Mutations in a minibinder against single-stranded DNA-binding protein

The target was single-stranded DNA-binding protein, or possibly one domain of it: MGIQVEFNPDLALRDISEFKKGNRKVEECIPENLEAGKAYPFFKKDQRNYWLFGEIPLLQTKGNGVLSRPRASIVMLEATHFLVDGEVYTRGKYKVVEVFRDNKIYFEGLDRVGSKNF

The starting design was a 94-residue minibinder: GPLTVIIEALVLNLPVEGDSRAYREEEIDGLRIEYFFEIERLSETEVRITVEIRVGDPRVTVDDVRVQQAVSKVLLMLIRLLRGYPAEIRIRVN

Computed backbone of the complex, before any changes:
């Protein structure tokens, strides 16, 4: 019996307003002034695996996982798994490649049709 | 490439009567991946783009890094091609 490793095709973080309301830590959110070429920390619950040094989207999510907005393309620089009181977390850093401004696109999530009914 | 031209034409000049479809394939580290694009007008101002990704080896799961790379790349490509045009994007992996 082995531990299943799942790669995530995107980094999904909350809007900065959730930090300002006191509902999330700042690293769980997308910084207010994203700039291409700059690196930022992130923090997420659970064991998350990312394509390191590959370009992936940074998505703004509201926690329902269905409707998210692309905010940037990024390169994941590091991701570290931590165990705190029996729960796994992931923290790391990403570098912004391109900021997506004037974006009116919604991503409804990845549908894994073949695995959905197991 | 030709897919880029097709999507841009559809976004800017979507036919009144119909949906549009496109196909691409590529190989990532020995794995054949097929992309089936379907473009559907939701309103006068909004489109839906559905991408069905089919993996050429039925034993390969969605957790394979090559499949995840394909999802990342196609999503970024679509975001850049749409250039802020209102759209819903759906990606399915089979």
């Amino acid at each position: 019996m082995g531990i299943q490793v799942e790669f995530n095709p995107d980094l999904a973080l909350r809007d900065i307003s959730e930090f300002k309301k006191g509902n999330r830590k700042v690293e769980e959110c997308i910084p207010e002034n994203l700039e291409a070429g700059k690196a930022y920390p992130f923090f997420k619950k659970d064991q998350r695996n990312y394509w390191l040094f590959g370009e992936i989207p940074l998505l703004q999510t509201k926690g329902n996982g269905v409707l998210s907005r692309p905010r940037a393309s990024i390169v994941m620089l590091e991701a570290t798994h931590f165990l705190v009181d029996g729960e796994v977390y992931t923290r790391g850093k990403y570098k912004v490649v391109e900021v997506f401004r004037d974006n009116k696109i919604y991503f409804e999530g990845l549908d894994r049709v073949g695995s959905k009914n197991f | 490439g030709p897919l880029t031209v097709i999507i841009e034409a559809l976004v800017l000049n979507l036919p009144v009567e119909g949906d549009s479809r496109a196909y691409r394939e590529e190989e990532i580290d020995g794995l054949r991946i097929e992309y089936f694009f379907e473009i559907e007008r939701l309103s006068e101002t909004e489109v839906r783009i559905t991408v069905e990704i089919r993996v050429g080896d039925p034993r390969v799961t969605v957790d394979d890094v090559r499949v995840q790379q394909a999802v990342s790349k196609v999503l970024l490509m679509l975001i850049r091609l749409l250039r802020g045009y209102p759209a819903e994007i759906r990606i399915r992996v089979n």

All structures and outcomes here were computed rather than measured, so every effect on binding is a prediction.

The first step, D63S, ranked about the same as the starting design and was not kept. In a binder loop, D63 had formed a salt bridge with the target's R112 while lying close to the like-charged E6. Serine gave up both and hydrogen-bonded to the target's Q4, so gains and losses may have cancelled.

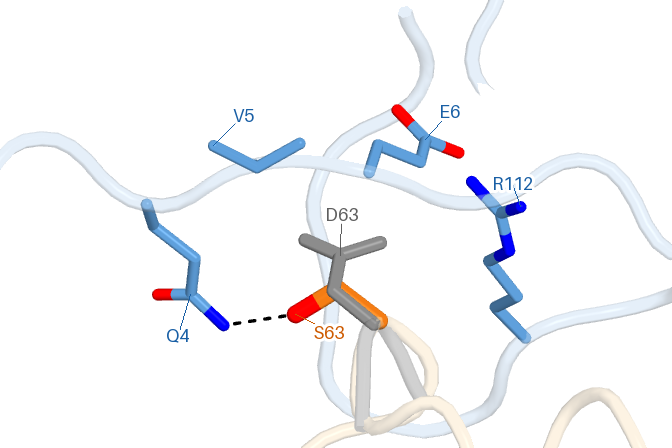
D63S is shown with the old side chain in gray, the new one in orange and the target's Q4, V5, E6 and R112 in blue. Only one of the repeated predictions is pictured each time, with dashes for its possible hydrogen bonds; the text follows the consensus of the predictions, so the two can differ.

Pairing D63H with Q69R also left the ranking level, and the starting design stayed. Histidine only grazed the target's F7, while arginine, in the binder's first helix, lay against the target's W51 as glutamine had. The salt bridge from position 63 again seemed dispensable.

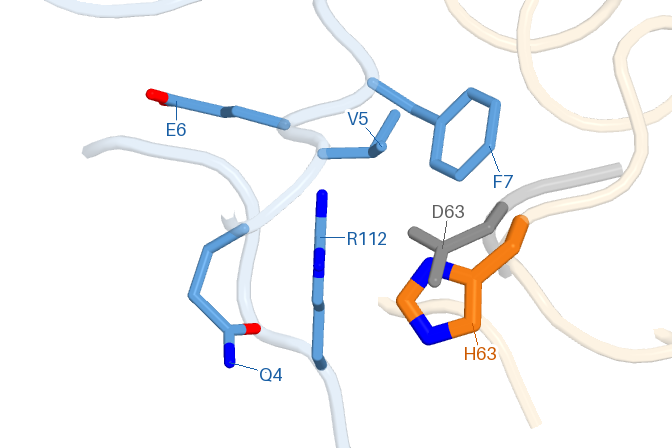
D63H is shown with target residues Q4, V5, E6, F7 and R112.

A87Y and E88R, both in the binder's fifth strand, ranked better and gave a new best design so far. E88 had sat beside the target's E108, acid against acid, whereas arginine formed a salt bridge with the target's D111 and touched its L67. Tyrosine made only faint contacts and lost alanine's backbone hydrogen bonds to the target's K104 and Y106. The binder also moved, and its Q68 gained hydrogen bonds to the backbone of the target's N8 and N49. Relief of charge repulsion was a plausible cause, though this step could not separate the mutations.

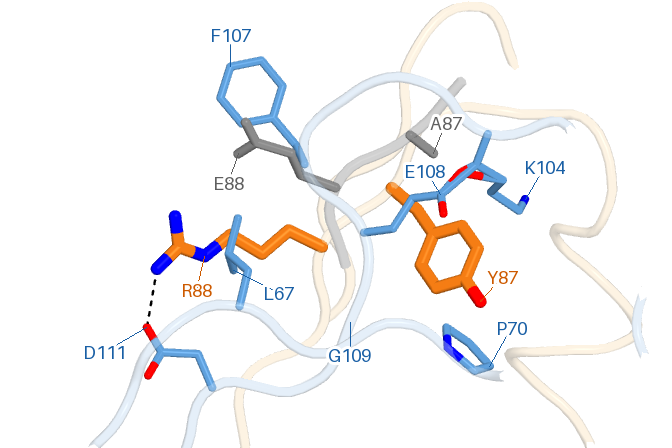
A87Y and E88R are shown with target residues including L67, K104, E108 and D111.

The combination of T61N, V62I, S72N and I89V ranked far worse and was dropped. In the loop, N61 just reached the target's Q4, and I62 lost valine's contact with F7. In the helix, N72 lacked serine's hydrogen bond to the backbone of the target's P9, and in the strand, V89 no longer paired with the backbone of D111. The binder settled differently and lost the hydrogen bonds from its Q68, leaving no single mutation to blame.

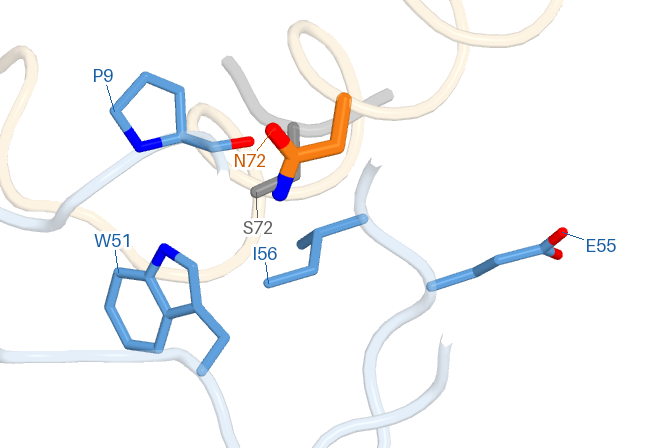
S72N is shown with target residues P9, W51, E55 and I56.

On its own, Q68H ranked worse than the best design so far and was set aside. From the helix, glutamine had hydrogen-bonded to the backbone of the target's N8 and N49. Histidine kept the bond to N49 and the contact with F7 but lost N8, which may explain the decline in this design.

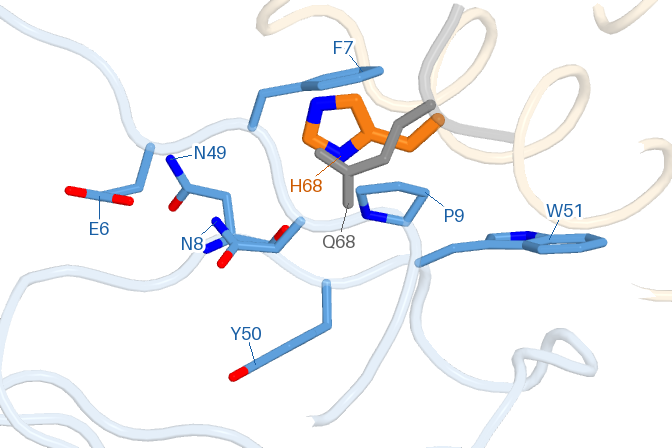
Q68H is shown with target residues including F7, N8 and N49.

Y87A, a return to the original residue, ranked better and was carried forward. The binder repositioned, and its strand regained backbone hydrogen bonds with the target's K104 and Y106. In the helix, L75, L76 and I79 picked up contacts with the target's F107, F100 and I105, respectively. The small side chain probably let strand and helix lie close to the target together. This design differed from the start only by E88R, which identified that mutation as the source of the earlier gain.

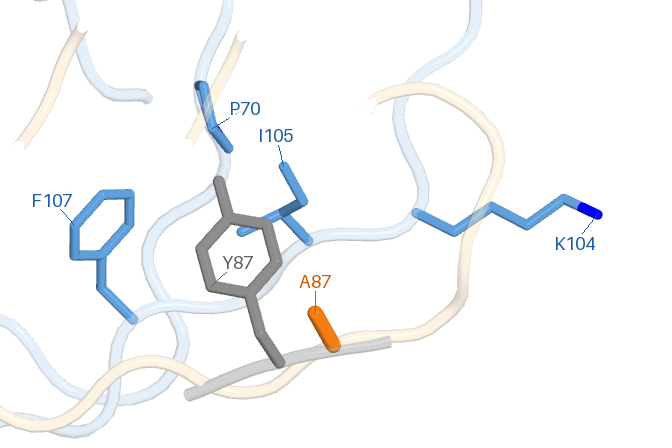
Y87A is shown with target residues P70, K104, I105 and F107.

With S72G the design ranked far worse, so serine stayed. It had hydrogen-bonded to the backbone of the target's P9 and nestled against W51 and I56. Glycine only brushed P9 and P57, and the binder's neighboring K73 lost touch with W51. The missing hydroxyl and packing were likely causes, and glycine also tends to destabilize helices.

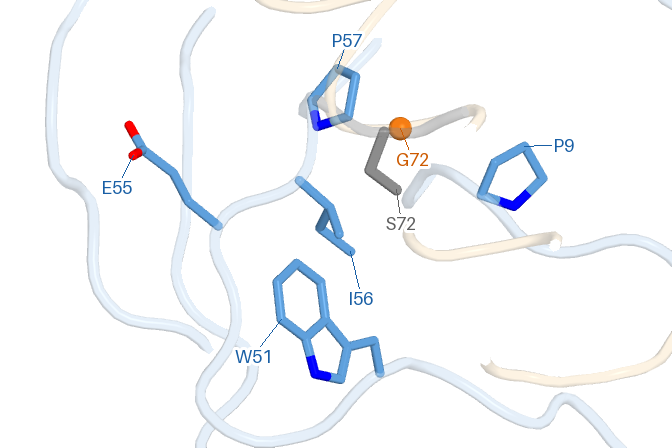
S72G is shown with target residues P9, W51, E55, I56 and P57.

Together, E8D, A9V, D63S and Q68H ranked better, and all four entered the best design so far. The binder's positions 8 and 9, in its first strand, had no stable target contact before or after. S63 lay against the target's E6 and hydrogen-bonded through its own backbone to N49. Glutamine at 68 had by now only been resting against the target's F7 and N8, whereas histidine also hydrogen-bonded to the backbone of E6, N8 and N49. That network offered a likely explanation, but neither D63S nor Q68H had helped alone in earlier designs. The benefit apparently depended on the combination or on the surrounding structure.

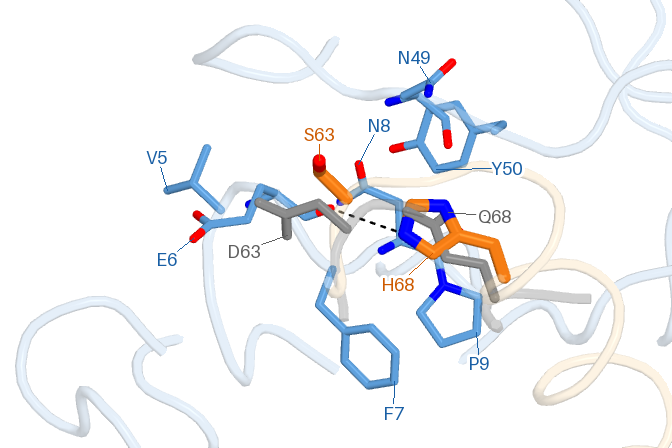
Q68H and D63S are shown with target residues including E6, F7, N8 and N49.

V5I with R88Y made no real difference to the ranking and was not adopted. In the first strand, I5 made firmer contact with the target's F7, although the binder's I91 lost its contact with F107. R88 had been forming a salt bridge with the target's E108, and tyrosine instead lay against Y106 and E108. Unless V5I masked a loss, avoiding an acid at 88 probably mattered more than making a salt bridge.

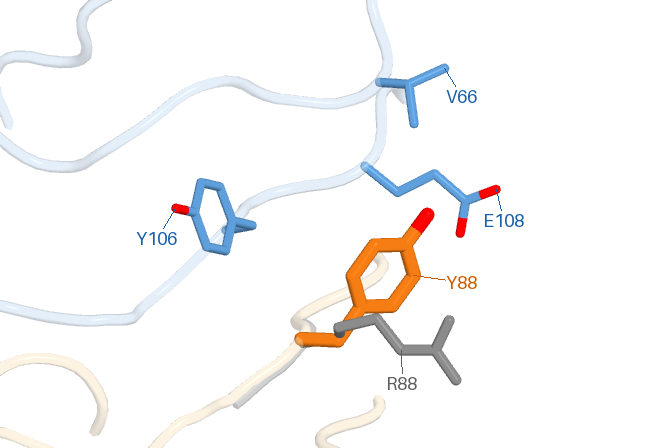
R88Y is shown with target residues V66, Y106 and E108.

P86S likewise ranked about the same, and proline was retained. In the loop before the fifth strand, it had rested on the target's K104, which serine hardly reached. The binder's I79 lost contact with I105, and its G84 lost a backbone hydrogen bond with D102, suggesting that neither contact was essential.

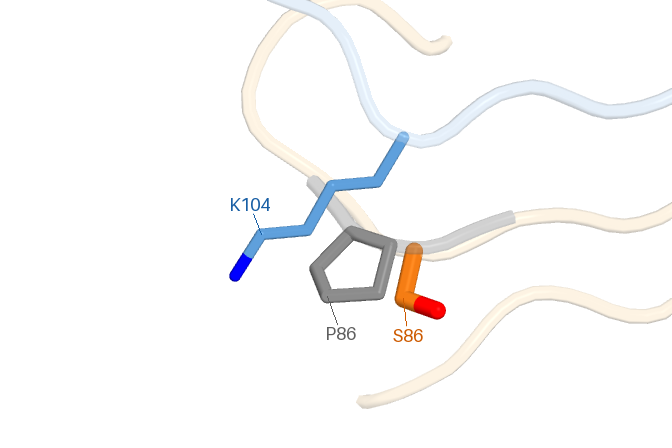
P86S is shown with target residue K104.

A step combining L76F, P86K, R90M and I91V ranked far worse and was discarded. In the helix, F76 met the same target residues as leucine had, namely E55, I56, P57, S73 and F100, while K86 scarcely touched K104. In the strand, M90 gave up arginine's salt bridge with the target's D111, and V91 touched L110 in place of M1, F7 and F107. The binder's H68 also lost its hydrogen bonds to E6 and N8. Crowding at 76 or thinner hydrophobic packing at 91 could have been responsible, but neither was tested alone.

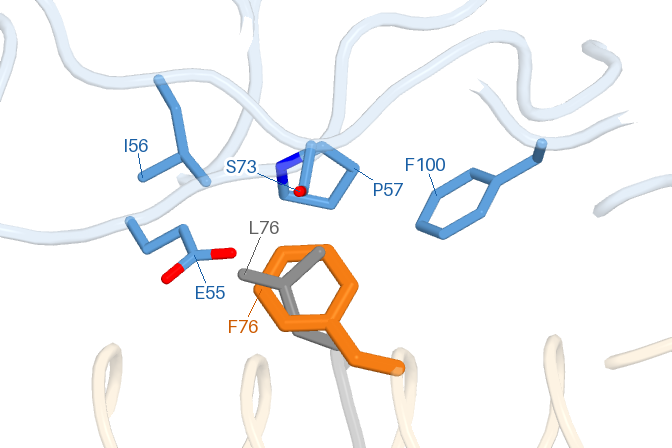
L76F is shown with target residues E55, I56, P57, S73 and F100.

The ranking held steady with R90N, which was not kept. Asparagine lost the salt bridge to the target's D111 and made only glancing contacts with E108, G109 and D111. That bridge therefore appeared to add little, and its loss was an unlikely explanation for the previous step.

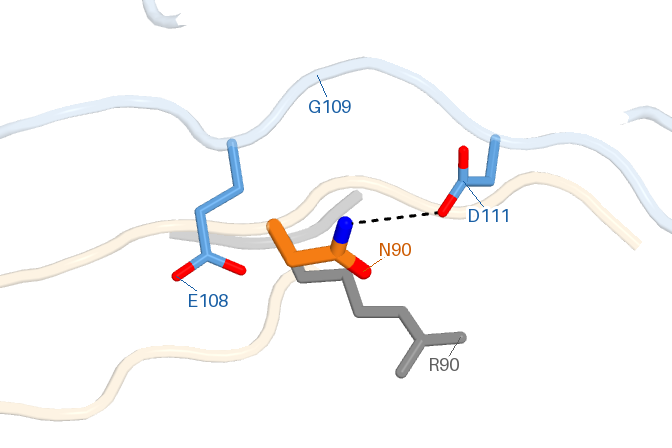
R90N is shown with target residues E108, G109 and D111.

A87F ranked far worse, leaving alanine in place. Phenylalanine lay against the target's I105 and kept the backbone pairing with Y106, but not with K104. The binder's I79 and L82 lost contact with I105, and its L75 with F107. As with tyrosine, a bulky ring here seemed to hold the helix away from the hydrophobic surface it otherwise covered.

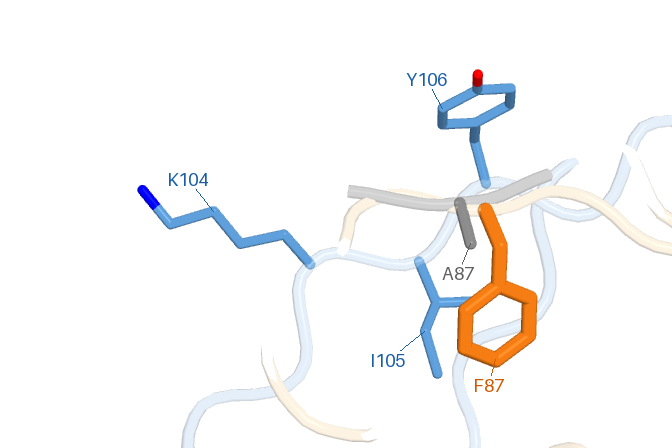
A87F is shown with target residues K104, I105 and Y106.

V62L, K73Q, L82V and P86I together ranked level with the best design so far and did not replace it. Each new residue kept its predecessor's target partner: L62 with F7 (adding E6), Q73 with W51, V82 with I105 and I86 with K104. These positions appeared tolerant of such replacements. The binder's H68 lost its hydrogen bond to N8 without evident cost, so that bond was not decisive in every design.

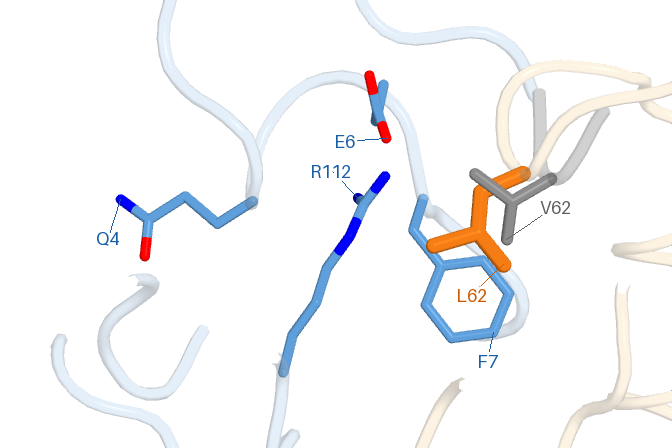
V62L is shown with target residues Q4, E6, F7 and R112.

When S72G was joined by A87R, the design ranked far worse, and neither was retained. Glycine again lacked the hydrogen bond to the target's P9. Arginine, like phenylalanine, lay against I105 and lost the pairing with K104, while the binder's L82 came away from I105. New contacts from the binder's I28 and V65 to the target's N49–W51 stretch did not make up for this. Since S72G alone had already caused a large drop, arginine's share was uncertain.

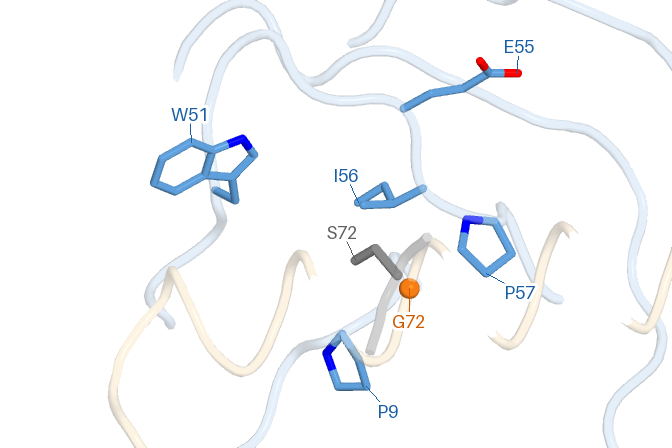
S72G is shown with target residues P9, W51, E55, I56 and P57.

H68F, L76Y, G84A and Y85S as a group ranked far worse and were rejected. The complex could not be modelled reliably, so there were no new contacts to interpret. Phenylalanine could not have supplied histidine's side-chain hydrogen bonds, and tyrosine put a larger, more polar group into leucine's site by the target's I56, P57 and F100. In the loop, G84 had paired with the backbone of the target's D102, while Y85 had only skimmed K104 and I105. Any of the mutations might have contributed.

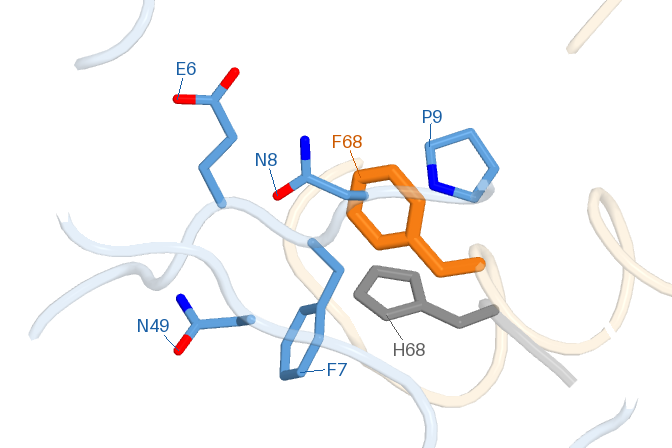
H68F is shown with target residues E6, F7, N8, P9 and N49.

The best design overall carried E8D, A9V, D63S, Q68H and E88R. It ranked far better than the start and had a confidently predicted interface. Its sequence was: GPLTVIIDVLVLNLPVEGDSRAYREEEIDGLRIEYFFEIERLSETEVRITVEIRVGDPRVTVSDVRVHQAVSKVLLMLIRLLRGYPARIRIRVN

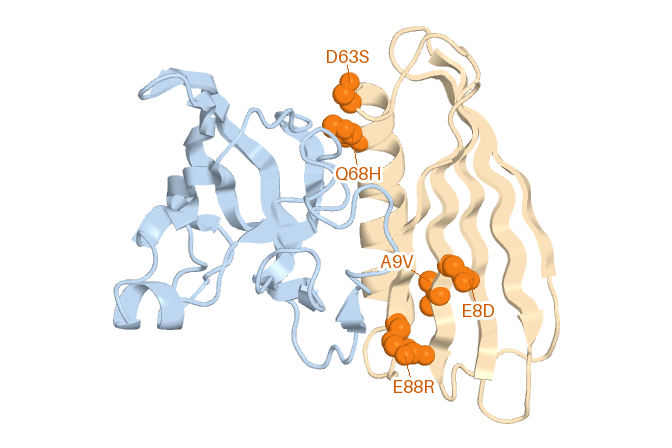
The whole final complex is shown with the target in pale blue, the binder in pale orange and the side chains that differ from the start as orange spheres.

For this target, the predictions favored a helix and a strand lying against the surface together. On the binder's helix, they favored serine at 72, reaching the backbone of the target's P9, and histidine at 68, in the company of D8, V9 and S63, reaching the backbone of E6, N8 and N49. Aliphatic L75, L76 and I79 covered the target's hydrophobic patch around P57, F100, I105 and F107, and R80 and R83 met its acidic edge at E55 and E98. Of these five binder positions, only 76 was varied.

On the strand, the predictions favored a small alanine at 87, backbone pairing with the target's K104, Y106 and E108, and a non-acidic residue such as arginine at 88. Isoleucines at 89 and 91 lay against the target's F107, while binder positions 62, 73, 82, 86 and 90 tolerated the replacements seen in the level-ranking steps. The predictions argued against glycine at 72, bulk at 87 and an acid at 88. They also cautioned against aromatic residues at 76 and shorter side chains at 89 and 91, though those were tested only alongside other mutations.